Substitutions in a nanobody modelled against a MarR family regulator

A phenylalanine on one of the target's helices offered the nanobody an aromatic surface, with a proline from another helical stretch close by. The rest of the site included basic side chains, valines on strands and a loop rich in proline. The target was a transcriptional regulator of the MarR family, and the binder was a nanobody of 112 residues. All structures and effects described here came from computation, and none was measured in an experiment.

Target sequence: MNNIDPVELTKGLPGIPCPIAKTLDVISTKWTFLIIRDLLIEGTLRFSDLQKSMDGISPKTLSLRLKELESQGIITRKVYPEVPPRVEYTLTDKGKQLEGIFIELKRFGLSL

Starting nanobody sequence: EVQLVESGGGLVQAGGSLRLSCVASGIDIEDFLLAWYRQPPGNERDWVATIVDDVIAYADSVKGRFTVSRDNAKNTLYLQMNSLEPEDTATYYCWDKDIDIWGQGTLVTVSS

Predicted structure:
């Protein structure tokens, strides 16, 4: 911190978006937060597992959110070519880095 | 409000062909694990074929004779059935495994 311009630390670097804002783009929606939380707790889940835990989400919305998280490298969608095939979702190593953030969010929320 | 509607069943002589359709509403079928099942008269439902992403699998009893495909623009899953045998007589159902929704079925009767 001592040799870092505060603008560089909090608003990002020239030509590069703010890192905190990039994190919020990933986790800021209710559904995205719940997907990541469930995967942190359970490890591996199927579409039906996620849908059941997220009361009121449509299959189309859940599918869209999962595709967004996959495109961002936060989750992996794995098709297992057994007979018949199955599909599972899990956090990537990058996605698992969010665990510390979720713990601090919970700690702050408990203080309110 | 997700619905799956099968059509294309009918009476056909052994050795003949039929093409079944399953039209979906409320989801985009390209994003979901879809399957064909069949229920012979007086029996339980048997798995026929599954498609998810680029992965396609068939039951041994239909491999080489049946082909599953989909048309994403029409939101429709197909089952092309060739070299039909009397043992293929059944009500055929499409199923979205991710959300556990079945169609009403379409009857296929193969006469000897």
């Amino acid at each position: 911190m001592n040799n870092i311009d505060p603008v560089e630390l909090t608003k990002g670097l020239p030509g590069i978006p703010c890192p905190i804002a990039k994190t919020l783009d990933v986790i800021s929606t209710k559904w995205t937060f719940l997907i990541i939380r469930d995967l942190l707790i359970e490890g591996t889940l199927r579409f039906s597992d996620l849908q059941k835990s997220m009361d009121g989400i449509s299959p189309k919305t859940l599918s869209l959110r999962l595709k967004e998280l996959e495109s961002q490298g936060i989750i992996t969608r794995k098709v297992y070519p057994e007979v018949p095939p199955r599909v599972e979702y899990t956090l990537t190593d990058k996605g698992k880095q969010l665990e510390g953030i979720f713990i601090e969010l919970k700690r702050f929320g408990l203080s309110l | 409000e997700v619905q799956l509607v099968e059509s294309g069943g009918g009476l056909v002589q052994a050795g003949g062909s039929l093409r079944l359709s399953c039209v979906a509403s409320g989801i985009d079928i390209e994003d979901f694990l879809l399957a064909w099942y069949r229920q012979p008269p007086g029996n339980e439902r048997d798995w026929v074929a599954t498609i998810v992403d680029d992965v396609i699998a068939y039951a041994d009893s239909v491999k080489g004779r049946f082909t599953v495909s989909r048309d994403n623009a029409k939101n429709t899953l197909y089952l092309q059935m060739n070299s039909l045998e009397p043992e293929d007589t059944a009500t055929y159902y499409c199923w979205d495994k991710d959300i556990d929704i079945w169609g009403q079925g379409t009857l296929v009767t193969v006469s000897s």

Residues were numbered sequentially along each chain, without an antibody numbering scheme. Each mutant was made from the running best and compared with it, beginning with the starting nanobody.

The first mutant, D31Y, changed CDR1, where the binder's Asp31 lay against the target's helical Lys67 and formed a salt bridge with it. It was predicted to bind worse. The mutant could not be placed on the target with confidence, so its contacts offered no explanation. Tyrosine gave up the negative charge, and in this sequence it apparently brought too little in return.

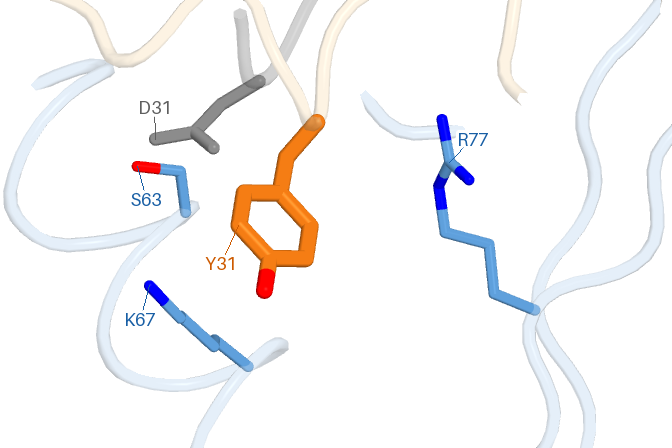
D31Y, with the old side chain in gray, the new one in orange and the target's Ser63, Lys67 and Arg77 in blue. These views use one predicted model apiece and draw its polar contacts as dashes; the text counts only contacts that most of the models share.

In CDR2, D53Y replaced an aspartate that paired with Arg77 on a strand of the target. Predicted affinity fell, and no reliable binding arrangement emerged. A neutral aromatic ring cannot form a salt bridge, so the lost charge pair was a plausible cause.

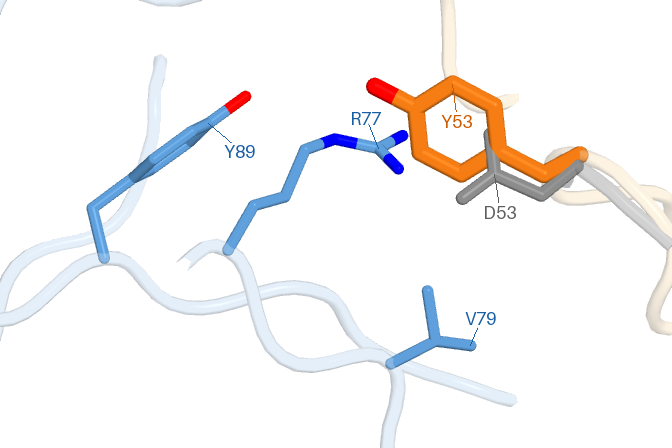
D53Y laid onto the earlier design's pose, with the target's Arg77, Val79 and Tyr89.

D98S shortened a CDR3 residue that rested against Phe47, the target's helical phenylalanine. This mutant came out behind in the prediction, with its position on the target uncertain. Asp98 had no salt bridge to lose, although its shape or charge may have helped to hold the loop beside the ring.

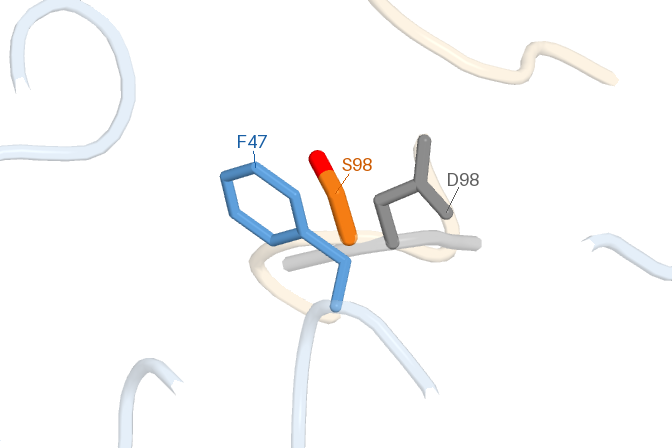
D98S laid onto the earlier design's pose, with the target's Phe47.

The binder's Val52, in CDR2, sat against the target's strand residues Val79 and Val87. The substitution V52L was expected to reduce affinity, and the modelled complex was not dependable. Leucine is also hydrophobic, but it is longer and branches farther from the backbone, which suggested that shape mattered here.

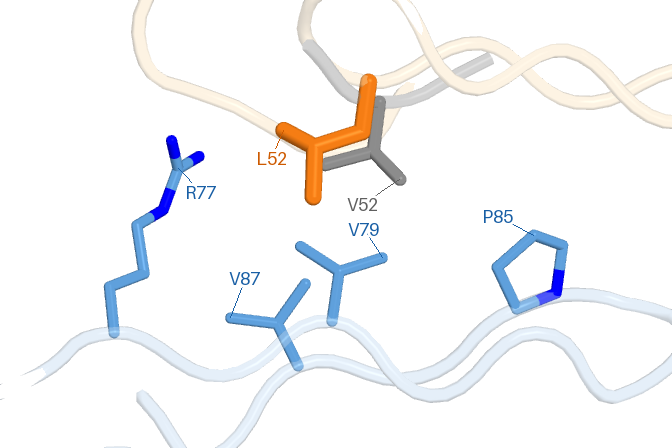
V52L, with the target's Arg77, Val79, Pro85 and Val87.

F32L removed a CDR1 ring that touched the target's Phe47, Pro59 and Ser63. The result was a poorer predicted binder without a well-defined placement. Aromatic rings fit well against other rings and against proline, and leucine probably could not cover the same helical surface.

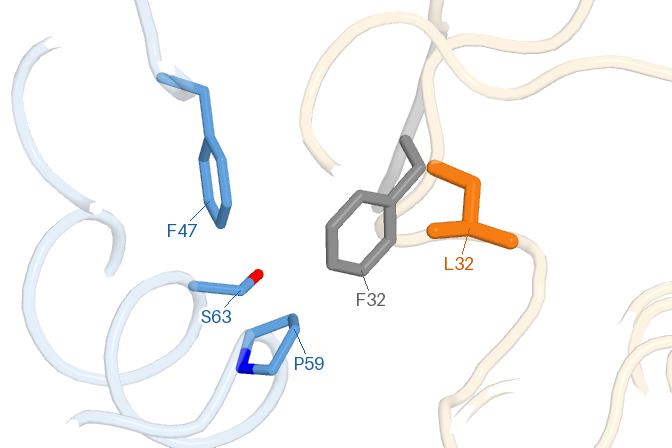
F32L laid onto the earlier design's pose, with the target's Phe47, Pro59 and Ser63.

Also in CDR1, I27Q put a polar amide in place of an isoleucine that only grazed the target's Pro59. It was predicted to bind worse, and the model did not settle on a convincing complex. So faint a contact did not explain the result, though Ile27 may have supported the binder's own loop.

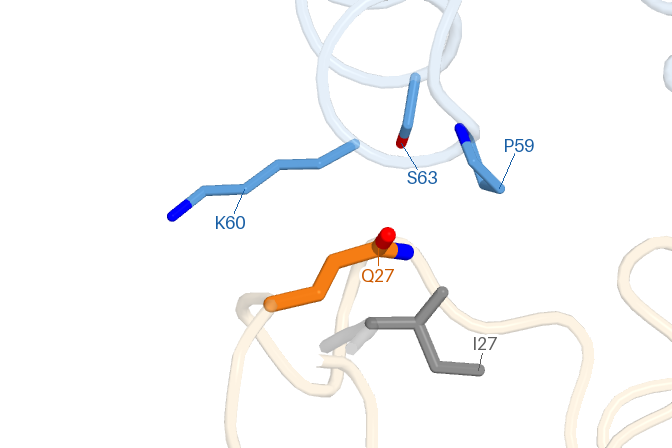
I27Q, with the target's Pro59, Lys60 and Ser63.

V52Y introduced a large ring where the binder's valine met the target's Val79 and Val87. Predicted affinity dropped, and the mutant's docking remained doubtful. Together with the leucine result, this suggested that the site suited a compact side chain.

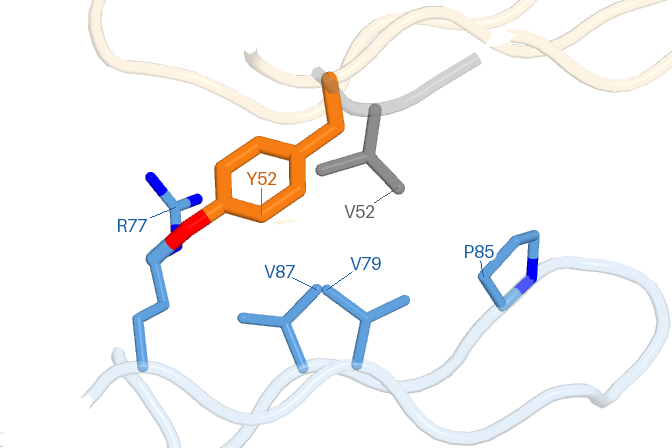
V52Y, with the target's Arg77, Val79, Pro85 and Val87.

D53N exchanged the binder's partner for the target's Arg77 for an amide of nearly the same size. It came out behind in the prediction and gave no trustworthy contacts. Asparagine and tyrosine differ greatly in bulk but both lack the charge, which strengthened the inference that the salt bridge mattered.

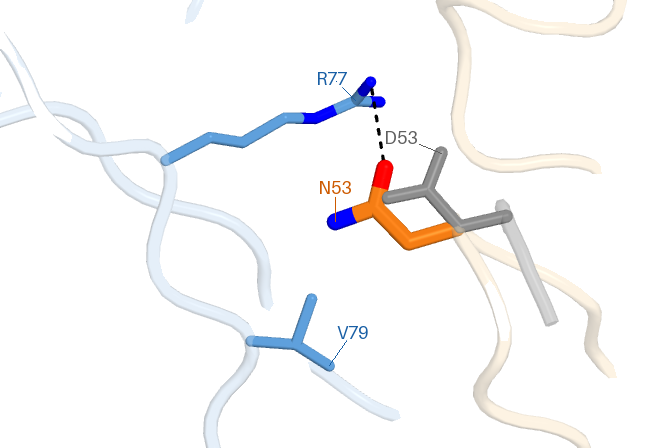
D53N, with the target's Arg77 and Val79.

Thr50 of CDR2 lay against Pro85 in the target's proline-rich loop, and T50V swapped its hydroxyl for a methyl group. The substitution was expected to reduce affinity, and it left the binding mode unresolved. The contacts gave no reason, but since the shape hardly changed, the hydroxyl may have had a role.

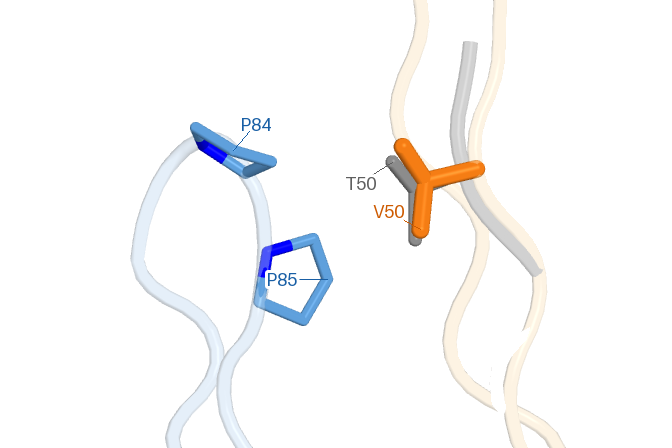
T50V, with the target's Pro84 and Pro85.

K97E reversed the charge of a CDR3 lysine that sat near Arg46, a positively charged loop residue of the target. Predicted affinity rose, and this mutant became the running best. Glu97 formed a salt bridge with Arg46, so the likely reason was that a repulsion had turned into an attraction.

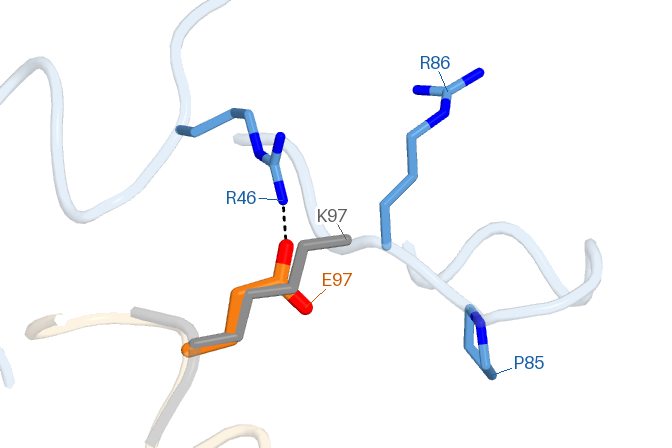
K97E, with the target's Arg46, Pro85 and Arg86.

With Glu97 in place, T50L lengthened the CDR2 side chain that touched the target's Pro85. The mutant was predicted to bind far worse and could not be positioned reliably. Like valine, leucine lacked the hydroxyl, and its extra bulk may also have crowded the target's loop.

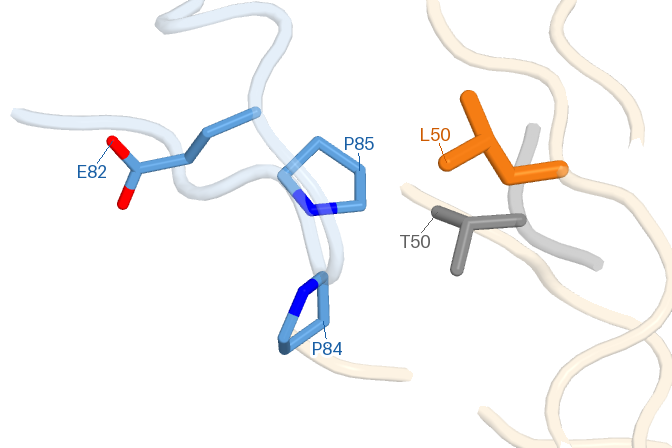
T50L, with the target's Glu82, Pro84 and Pro85.

L33T put a smaller, polar residue into CDR1, where leucine had leaned on the target's Arg86. It came out ahead in the prediction and was carried forward with K97E. Thr33 only brushed the target's Val87, but the binder's Val52 gained a contact with Pro85. Removing bulk may have let the neighbouring CDR2 settle closer to the target's loop, an example of how a substitution can act through another residue.

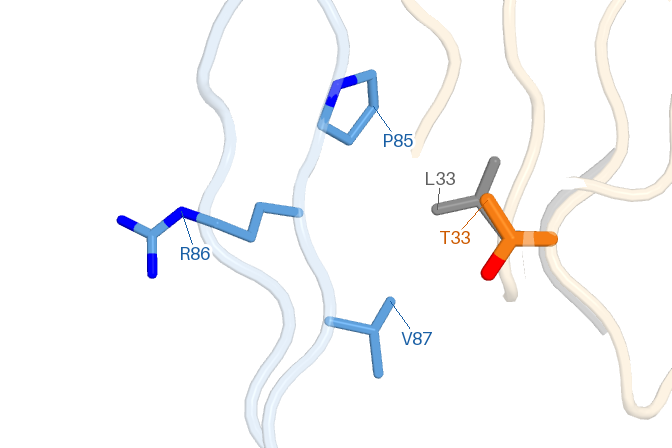
L33T, with the target's Pro85, Arg86 and Val87.

D98N neutralized the CDR3 aspartate beside the target's Phe47 while keeping its size. Predicted affinity fell sharply, and no credible complex was obtained. Neither serine nor asparagine had stood in for aspartate, which pointed to the carboxylate, although the contact with Phe47 did not explain why it should matter.

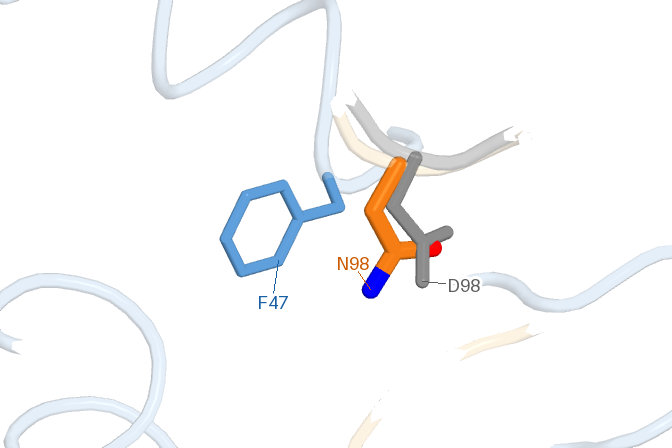
D98N, with the target's Phe47.

D28E extended a CDR1 aspartate that made only glancing contact with the target's helical Lys60. Predicted affinity was essentially unchanged, and the running best kept Asp28. Glutamate touched Lys60 just as lightly, so the longer reach seemed to add nothing at this edge of the interface.

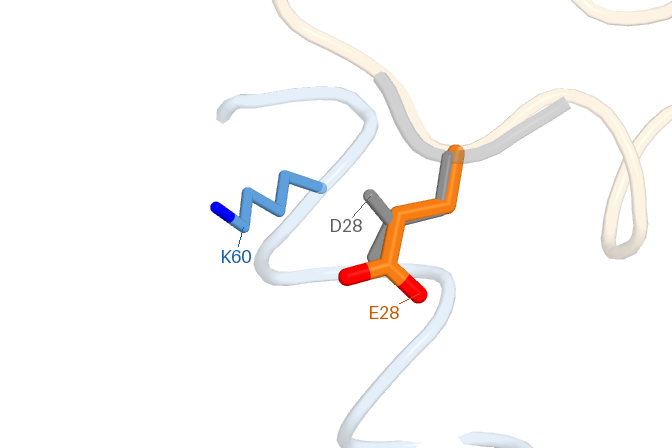
D28E, with the target's Lys60.

V52P altered the binder's valine that by then touched the target's Val79, Pro85 and Val87. It was a much poorer predicted binder, with no clear placement. Proline is compact, but it restricts the backbone and removes an amide hydrogen, so it may have distorted CDR2. With larger residues also disfavored, valine's particular shape appeared to suit this spot.

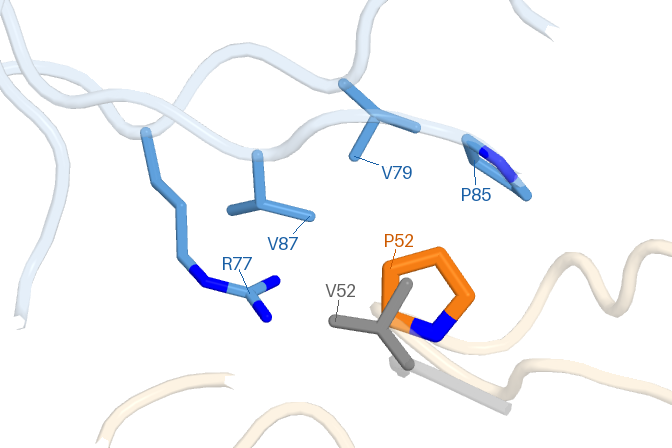
V52P, with the target's Arg77, Val79, Pro85 and Val87.

D31Y was then made in the nanobody carrying L33T/K97E, where Asp31 still lay against the target's Lys67 in a salt bridge. It was predicted to bind better and became the running best. Tyr31 lost the salt bridge but reached the target's Phe47, Ser63, Leu66, Lys67, Arg77 and Tyr89, forming a backbone hydrogen bond with Arg77 and another hydrogen bond with Tyr89. This broad contact across helices and strands probably outweighed the lost charge pair.

The same substitution had come out behind in the prediction when made in the starting sequence. The two retained changes may have steadied the complex enough for the ring to find its place, although neither was tested alone with Tyr31.

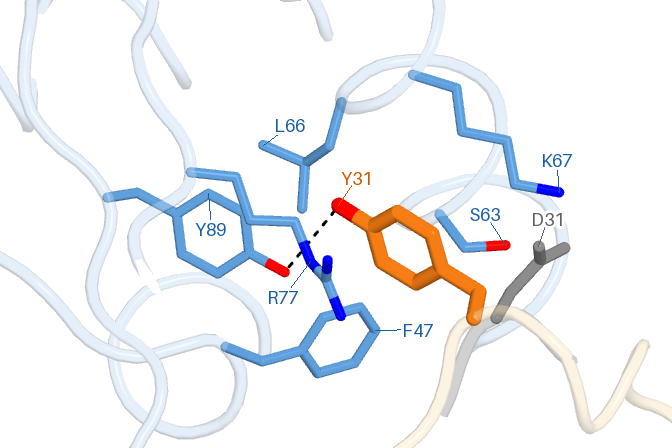
D31Y, with the target's Phe47, Ser63, Leu66, Lys67, Arg77 and Tyr89.

The best design overall was D31Y/L33T/K97E. It was predicted to bind far better than the starting nanobody, and its modelled interface was moderately confident. The salt bridge between Glu97 and the target's Arg46 was not among the contacts of this final model, so removing the lysine's repulsion may have been the more lasting benefit.

Final nanobody sequence: EVQLVESGGGLVQAGGSLRLSCVASGIDIEYFTLAWYRQPPGNERDWVATIVDDVIAYADSVKGRFTVSRDNAKNTLYLQMNSLEPEDTATYYCWDEDIDIWGQGTLVTVSS

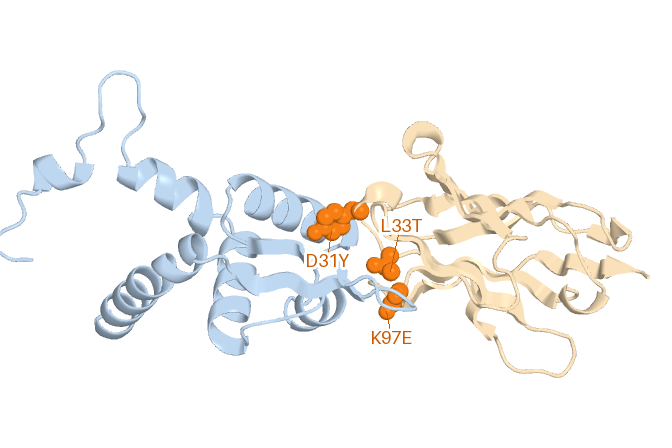
The whole final complex, with the target in pale blue, the binder in pale orange and the side chains that differ from the start as orange spheres.

On the target's helices, the predictions favored aromatic binder residues: Phe32 against Phe47, Pro59 and Ser63, and Tyr31 reaching from the helices to Arg77 and Tyr89, the latter only with Thr33 and Glu97 present. They favored acidic binder residues at position 53, opposite Arg77, and at position 97, near Arg46, along with aspartate at 98 beside Phe47. Along the target's strands and proline-rich loop, they favored small branched side chains, namely the binder's Thr33, Thr50 and Val52. The binder's Val2, Trp47, Val55 and Ile99 supplied further hydrophobic contacts but were never varied.

The predictions argued against a positive charge near the target's Arg46 and, in the binder, against neutral residues at 53 or 98, bulk or proline at 52, purely hydrophobic residues at 50, leucine at 32 and glutamine at 27. Those warnings rested mostly on mutants that could not be placed reliably, many made in the starting sequence, and position 31 showed that a preference could change with the rest of the binder.